An arginine projected from a helix of the target, an MmcQ/YjbR family DNA-binding protein from Chromobacterium, and formed a salt bridge with the starting antibody Fv. From there the site ran across an alanine-rich helix to a loop and a strand. All structures and outcomes here were computed, and remain plausible predictions untested by experiment.

Target: MLAAALLDDILASALALPGAEYDVKWGGARVASIGGKMFLICGGGALSYKVPDDDFLALSGLPGMRPAPYLARARWVQATSLEALGPDDIRRGVARSRELVLARLPKAQRLAWS

Starting Fv: VH: QVQLQESGPGLVKPSETLSLTCTVSGFSETGYGIHWVRQAPGKGLEWLGVIFYQGFAFYNTPFTSRLTISVDTSKNQFSLKLSSVTAADTAVYYCARFLNQVLDHWGQGTLVTVSS VL: EIVLTQSPDFQSVTPKEKVTITCRASQSVYSDLHWYQQKPDQSPKLLIKHATTLVSGIPSRFSGSGSGTDFTLTINSLEAEDAATYYCQQLSRMPYTFGQGTKLEIK

The predicted pose of the binder on its target:
Amino acid sequence: MLAAALLDDILASALALPGAEYDVKWGGARVASIGGKMFLICGGGALSYKVPDDDFLALSGLPGMRPAPYLARARWVQATSLEALGPDDIRRGVARSRELVLARLPKAQRLAWS
Amino acid sequence: QVQLQESGPGLVKPSETLSLTCTVSGFSETGYGIHWVRQAPGKGLEWLGVIFYQGFAFYNTPFTSRLTISVDTSKNQFSLKLSSVTAADTAVYYCARFLNQVLDHWGQGTLVTVSS
Amino acid sequence: EIVLTQSPDFQSVTPKEKVTITCRASQSVYSDLHWYQQKPDQSPKLLIKHATTLVSGIPSRFSGSGSGTDFTLTINSLEAEDAATYYCQQLSRMPYTFGQGTKLEIK
């Protein structure tokens, strides 16, 4: 279970990425989105974010990492501890998640938030 | 061009509330934060807090009881209020844009003197 | 709270010499350490981001190195215009903190 201060730090980093939006979903999960599509979920003492298809198995198999509940088919991973990945690795992963989600948006939105 | 401009009264009386505004322009991003940083004359930089465009804020520990940072996105304005000021609060106050994990643009700063 | 300790506090230097400023963190800040230059009566200017990345428009004589707890800002051939106060800042963990500053003067 990740410390609350770490969740706040990672969320703050995500919300300072270009075009980031914020919402609270499912009765308490703090969510960052781009173009209306989530790229980070903070809830239940964990962080969930999208990863490249080719990295999914490797990342979800690391200590403190797992396939994100209900989002494994979408290639989301969930960090539950900092055993294998440190905060800087998580920040890079979240920024990459935003890029992956952005890449699936209509062209006009992609250009607005590049 | 990205611009941040601090404004507010240059003189505040002890025990009153210091009130400043940071007006931002020259960019349309909605995923950023504004840090408030101050510098007492001849001293170093002191981080006060951050507010994000979406309205939530974090404060440095010594200021949690006296400091309020807020945003009015319709006016592109970020406000700082520091209550119960003393001479120790005399400083140049800066706002700075927090984007992509750095403070990439700073305002020019505004001097606030706390004096009778 | 993460304390950043810079060394030296003050240095008088000769143009064209190499200058090294250190910043030590009380606990790991990974690579989330940034360097600023502040000239008298001016706001801080970002020089180096993420410990090692030179910001666009900053002269190549400036470089940064380090990770974790020990960081270095280097000026490889000091120019007169580099006389300023230099600060490190960590953005790894709230509350965010600055080093106490290093003032460089020209002999």
């Amino acid at each position: 279970m990740l410390a609350a201060a770490l969740l706040d730090d990672i969320l703050a980093s995500a919300l300072a990425l270009p075009g980031a939006e914020y919402d609270v979903k499912w009765g308490g999960a703090r969510v960052a989105s781009i173009g209306g599509k989530m790229f980070l979920i903070c809830g239940g003492g964990a962080l969930s974010y999208k990863v490249p298809d080719d990295d999914f198995l490797a990342l979800s198999g690391l200590p403190g990492m797992r396939p994100a509940p209900y989002l494994a088919r979408a290639r989301w991973v969930q960090a539950t501890s900092l055993e294998a990945l440190g905060p800087d690795d998580i920040r890079r992963g979240v920024a990459r998640s935003r890029e992956l989600v952005l890449a699936r948006l209509p062209k006009a939105q992609r250009l607005a938030w590049s | 061009q990205v611009q941040l401009q601090e404004s507010g009264p240059g003189l505040v009386k002890p025990s009153e509330t210091l009130s400043l505004t940071c007006t931002v322009s020259g960019f349309s991003e909605t995923g950023y934060g504004i840090h408030w940083v101050r510098q007492a004359p001849g001293k170093g930089l002191e981080w006060l807090g951050v507010i994000f465009y979406q309205g939530f804020a974090f404060y440095n520990t010594p200021f949690t009881s006296r400091l309020t940072i807020s945003v009015d996105t319709s006016k592109n304005q970020f406000s700082l209020k520091l209550s119960s000021v003393t001479a120790a609060d005399t400083a140049v106050y800066y706002c700075a844009r927090f984007l992509n994990q750095v403070l990439d643009h700073w305002g020019q700063g505004t001097l606030v003197t706390v004096s009778s | 709270e993460i304390v950043l300790t810079q060394s030296p506090d003050f240095q008088s230097v000769t143009p064209k010499e190499k200058v090294t400023i250190t910043c030590r963190a009380s606990q790991s800040v990974y690579s989330d350490l940034h360097w600023y230059q502040q000239k008298p009566d001016q706001s801080p200017k970002l020089l180096i981001k993420h410990a090692t990345t030179l910001v666009s428009g900053i002269p190549s004589r400036f470089s940064g190195s380090g990770s974790g707890t020990d960081f270095t800002l280097t000026i490889n051939s000091l120019e007169a215009e580099d006389a300023a106060t230099y600060y490190c800042q960590q953005l790894s963990r709230m509350p965010y903190t600055f080093g106490q500053g290093t003032k460089l003067e020209i002999k």

Binder residues carry HC or LC for the heavy or light chain, and target residues have no prefix. Numbering is sequential along each chain. Each mutant was compared with its parent, the best design up to that point.

HC E29H/F98H changed a glutamate that grazed Pro18 and a phenylalanine that rested on Ala16. The mutant was superior by the score and became the parent. HC His29 had no steady contact and HC His98 only brushed Ala16. Two backbone hydrogen bonds were lost, while HC Phe52 reached Ala16 and HC Gln54 bonded to the Leu15 backbone. Closer engagement of CDR-H2 may have helped, but neither change could be credited alone.

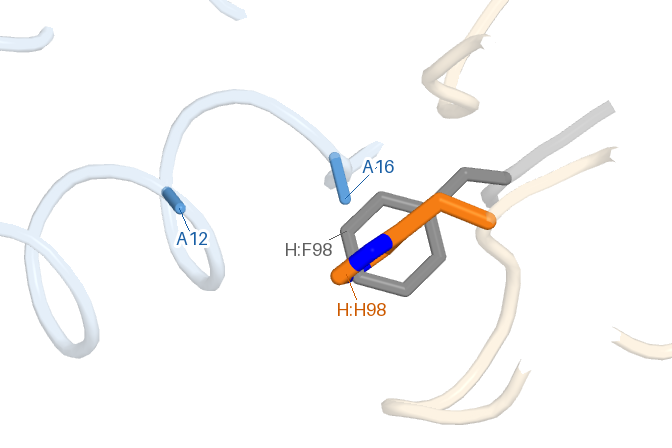
HC F98H beside Ala12 and Ala16, with the old side chain gray, the new one orange and target residues blue. In every panel, a dashed line is a polar contact in that particular model; some don't hold up in repeat predictions, and the text doesn't count them.

HC Q101M was paired with LC R93S. The CDR-H3 glutamine had hydrogen-bonded to Asp9 and leaned on Arg91, the salt-bridging arginine, whereas LC Arg93 had skimmed Ala5. By the score this mutant was far inferior. No reliable pose emerged, so contacts could not explain the loss.

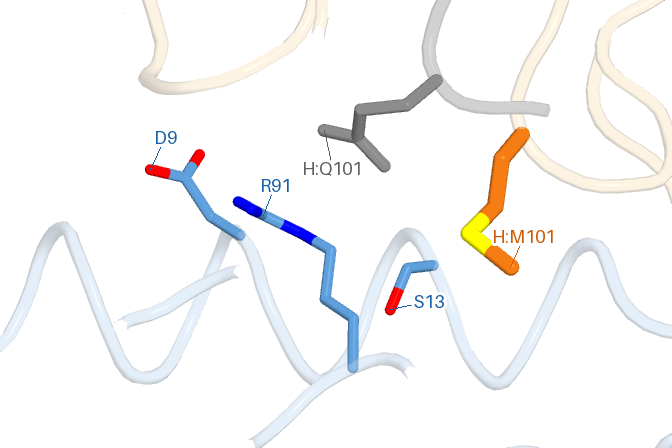
HC Q101M with Asp9, Ser13 and Arg91.

HC F56V shrank a CDR-H2 side chain lying against Leu15 and Tyr22. It proved far superior by the score and was carried forward. Valine kept both contacts, while LC Leu91 gained a backbone hydrogen bond to Arg91 and LC Arg93 settled against Ala5. A compact hydrophobic group probably let the whole Fv seat better.

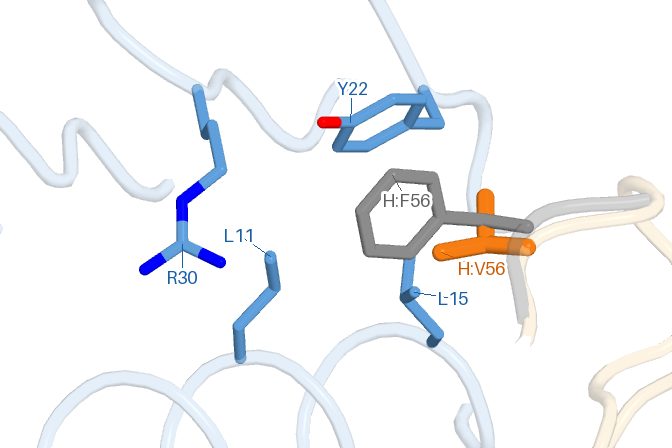
HC F56V among Leu11, Leu15, Tyr22 and Arg30.

HC Q101I with LC D32N altered two partners of Arg91: the glutamine that also bonded to Asp9, and the CDR-L1 aspartate that made the salt bridge despite lying near Asp88. The result was far inferior by the score, and the complex could not be modelled with confidence. Losing polar partners may have outweighed any relief of repulsion from Asp88.

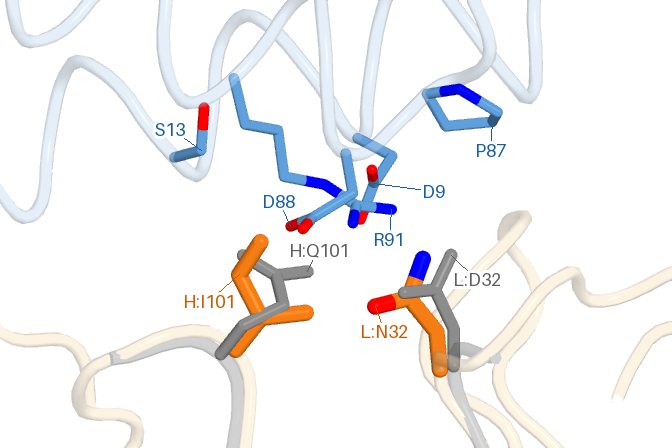
HC Q101I and LC D32N laid onto the parent's pose, with Asp9, Ser13, Asp88 and Arg91.

HC F58S and LC R93K replaced a ring touching Asp8 and Leu11 and an arginine touching Ala5. Together they were far inferior by the score. Serine held no steady contact, and lysine only grazed Ala5 and Asp9. Reduced coverage of the helix was a likely cause.

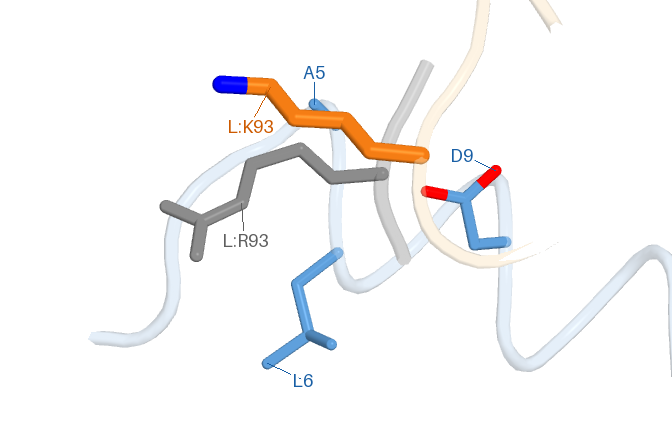
LC R93K near Ala5, Leu6 and Asp9.

HC Q101M, now alone, removed the amide that bonded to Asp9 and lay against Arg91. This mutant was inferior by the score. Methionine rested on Ser13 instead, suggesting that a nonpolar chain poorly suited this charged neighborhood.

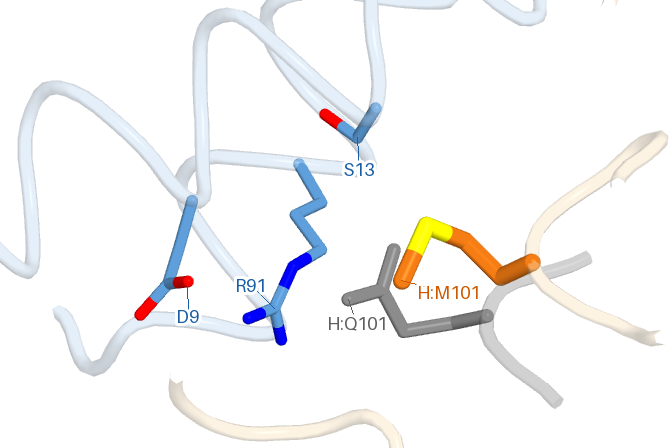
HC Q101M beside Asp9, Ser13 and Arg91.

HC Q54N shortened a CDR-H2 glutamine that bonded to the backbones of Leu15 and Ala20 and packed against Leu15 and Tyr22. One methylene fewer left the design far inferior by the score. Asparagine kept both hydrogen bonds but lost the packing, so glutamine's length apparently mattered in addition to its amide.

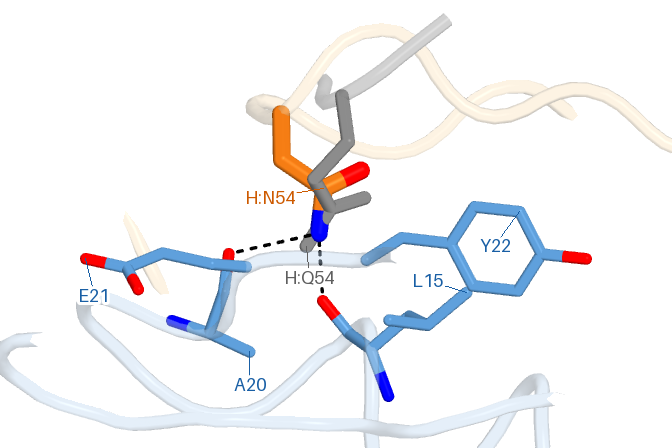
HC Q54N with Leu15, Ala20, Glu21 and Tyr22.

In HC Y32N/F58Y, the original tyrosine had brushed Ala16 and the phenylalanine had covered Asp8 and Leu11. The pair was inferior by the score. HC Asn32 still brushed Ala16, while HC Tyr58 kept only Asp8. Lost hydrophobic contact may have contributed, as may removal of the CDR-H1 ring.

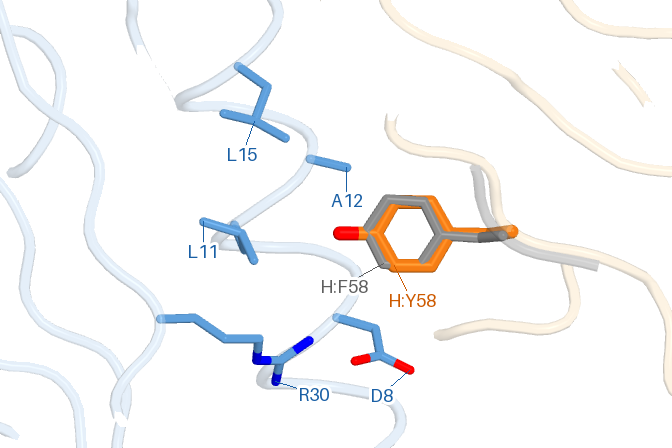
HC F58Y near Asp8, Leu11, Ala12 and Leu15.

HC Q101E put an acid in place of the amide contacting Asp9 and Arg91. The mutant was about level by the score, and the parent was retained. Glutamate touched Ser13 and Arg91 only lightly, and contacts elsewhere shifted from LC to HC. The Asp9 bond therefore seemed dispensable with a polar residue of similar shape.

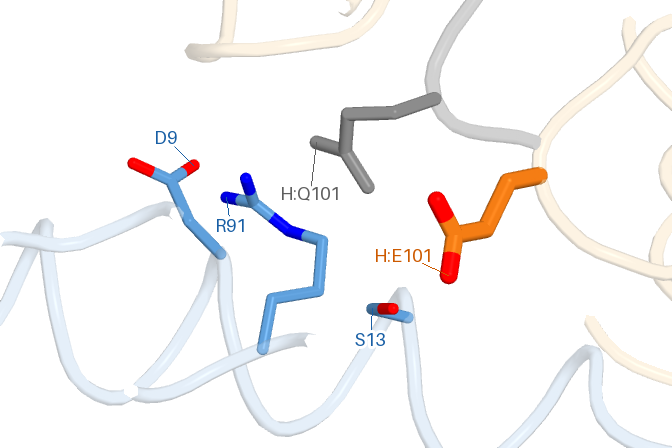
HC Q101E with Asp9, Ser13 and Arg91.

HC V56E introduced charge where valine met Leu15 and Tyr22. By the score it was inferior. Glutamate kept both neighbors and CDR-H1 gained contacts, but HC Gln101 lost Asp9 and Arg91. Partly stripping water from a carboxylate on this hydrophobic patch was probably costly.

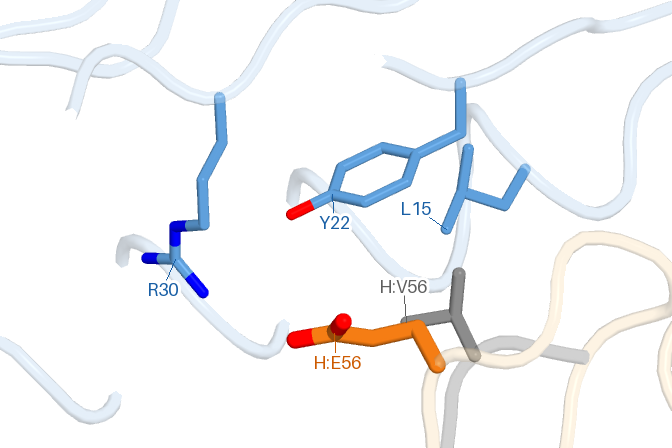
HC V56E beside Leu15, Tyr22 and Arg30.

HC G31A/Q54N added a methyl to a glycine skirting Ala16, Leu17 and Pro18, and shortened the glutamine spanning Leu15, Ala20 and Tyr22. The combination was far inferior by the score and gave no dependable pose. Since HC Q54N had been very costly alone, the alanine's effect remained unclear.

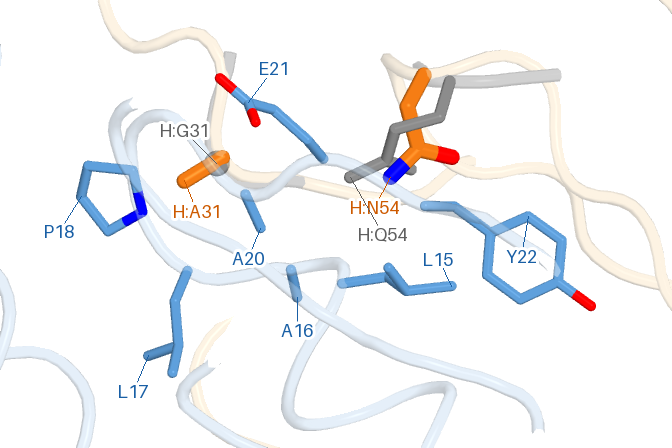
HC G31A/Q54N along the target from Leu15 to Tyr22.

HC V56Y/Q101L exchanged the valine on Leu15 and Tyr22 and the glutamine at Asp9 and Arg91. This mutant came out far inferior by the score, with its placement uncertain. Renewed bulk at HC position 56 and lost polarity at HC position 101 could both have contributed.

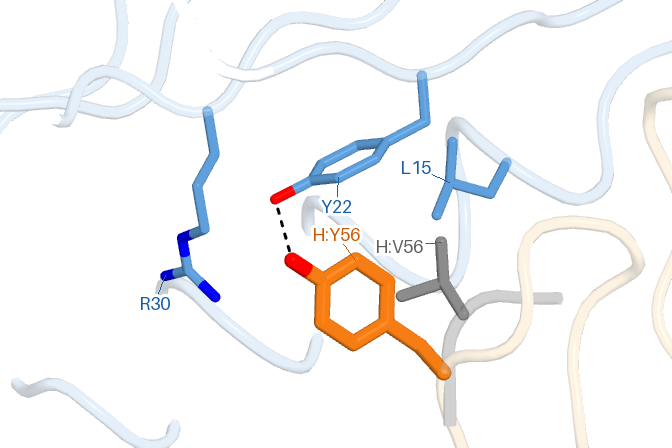
HC V56Y with Leu15, Tyr22 and Arg30.

HC Y53T/Q54N changed neighbors that bonded to the target backbone, the tyrosine at Gly19 and Ala20 and the glutamine at Leu15 and Ala20. It was far inferior by the score. Threonine made no lasting contact and asparagine merely rested on Tyr22. Losing these bonds plausibly hurt, although the threonine's share was not isolated.

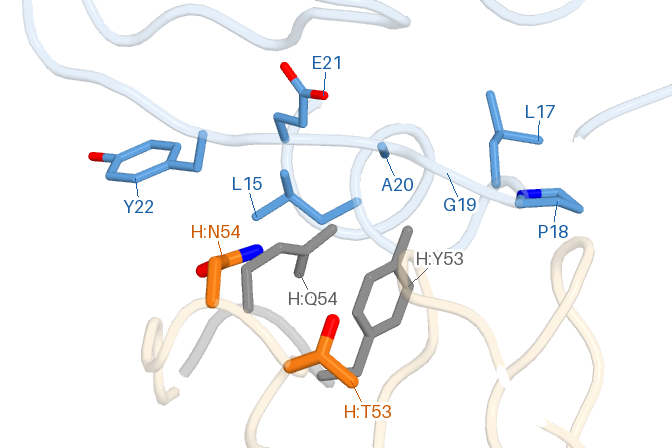
HC Y53T/Q54N near Leu15, Gly19, Ala20 and Tyr22.

LC L91Y/M94S altered CDR-L3, where the leucine's backbone bonded to Arg91 and the methionine lay against Asp8. The score placed the mutant as far inferior. Tyrosine just reached Asp9, serine just reached Ala5, and HC Gln101 lost its Asp9 bond. The changes together probably unsettled the fit at the charged end of the site.

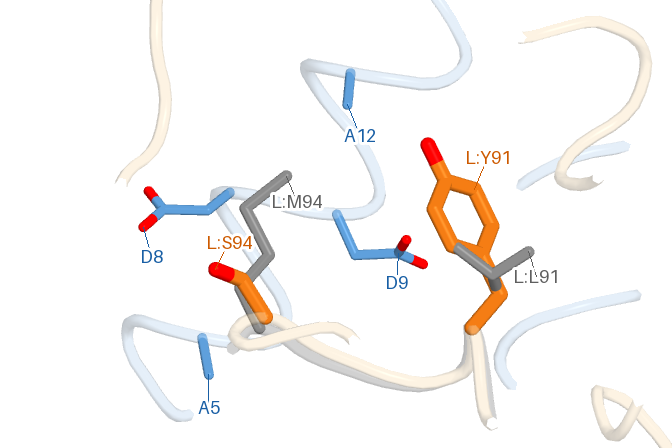
LC L91Y/M94S with Ala5, Asp8, Asp9 and Ala12.

HC S28V/H98F replaced a serine without steady contact and the histidine that brushed Ala16. Superior by the score, it became the parent. HC Val28 made no steady contact either, but HC Phe98 packed against Ala16, HC Leu99 met Pro18, and HC Tyr32 regained its backbone bond to Leu15. HC Gln101 lost its Asp9 bond, and two LC contacts lapsed. A nonpolar ring probably suited the alanine's methyl group, though the valine may also have contributed.

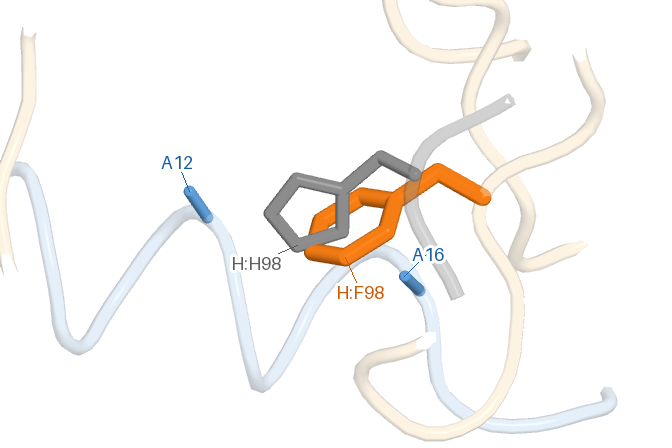
HC H98F beside Ala12 and Ala16.

HC G31S/F98W enlarged both the glycine skimming Leu15 through Ala20 and the ring on Ala16. The mutant was far inferior by the score. Serine met Pro18 and tryptophan lay on Ala12 and Ser13, while HC Tyr32 lost its Leu15 bond and HC Gln54 left Glu21 and Tyr22. Added bulk at either position may have displaced the neighboring loops.

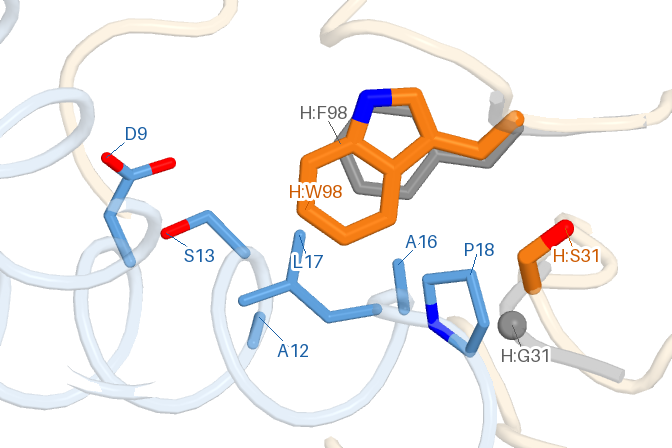
HC G31S/F98W with Ala12, Ser13, Ala16 and Pro18, the parent laid onto the mutant's pose.

HC F52Y added a hydroxyl to the ring covering Ala12, Leu15 and Ala16. By the score, the result was far inferior. Tyrosine kept all three contacts and bonded to the Ala12 backbone, while LC Met94 lost its packing on Asp8. These contacts hardly explained so large a drop, though burying a hydroxyl may have cost more than its bond repaid.

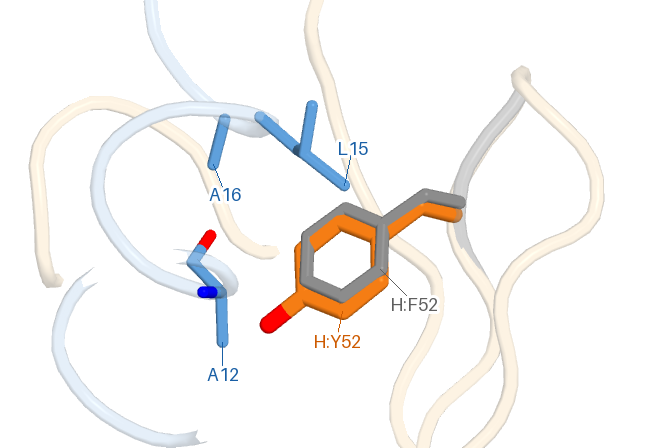
HC F52Y with Ala12, Leu15 and Ala16.

The best design overall carried HC S28V/E29H/F56V, with HC Phe98 restored and LC unchanged. It was far superior to the start by the score, and its interface, in which HC His29 touched Trp113, was predicted with confidence.

Final Fv: VH: QVQLQESGPGLVKPSETLSLTCTVSGFVHTGYGIHWVRQAPGKGLEWLGVIFYQGVAFYNTPFTSRLTISVDTSKNQFSLKLSSVTAADTAVYYCARFLNQVLDHWGQGTLVTVSS VL: EIVLTQSPDFQSVTPKEKVTITCRASQSVYSDLHWYQQKPDQSPKLLIKHATTLVSGIPSRFSGSGSGTDFTLTINSLEAEDAATYYCQQLSRMPYTFGQGTKLEIK

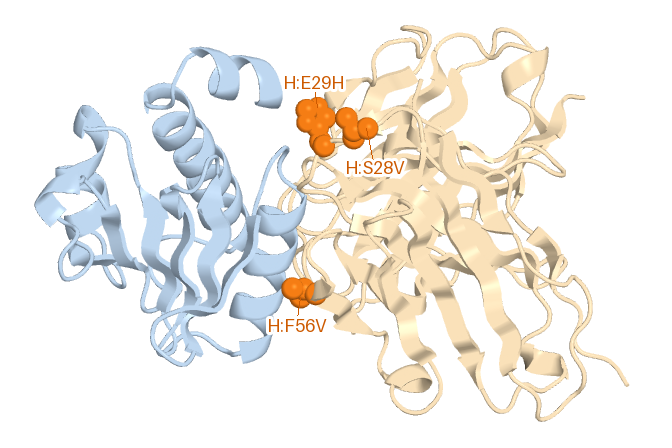
The final complex, with the target pale blue, the binder pale orange and side chains differing from the start as orange spheres.

The predictions favored nonpolar cover of measured size over Ala12, Leu15, Ala16 and Tyr22. Single changes supported HC Phe52 over tyrosine, HC Val56 over phenylalanine or glutamate, and HC Gln54, long enough both to pack and to bond to backbone, over asparagine. Paired changes gave weaker support to HC Phe58, HC Phe98 and a small HC Gly31.

Around Asp8, Asp9 and Arg91, the predictions favored glutamine or glutamate at HC position 101 and, less certainly, keeping the LC Asp32 salt bridge along with LC Leu91 and LC Met94. They disfavored nonpolar replacements for HC Gln101, and added charge, hydroxyls or excess bulk on the hydrophobic patch.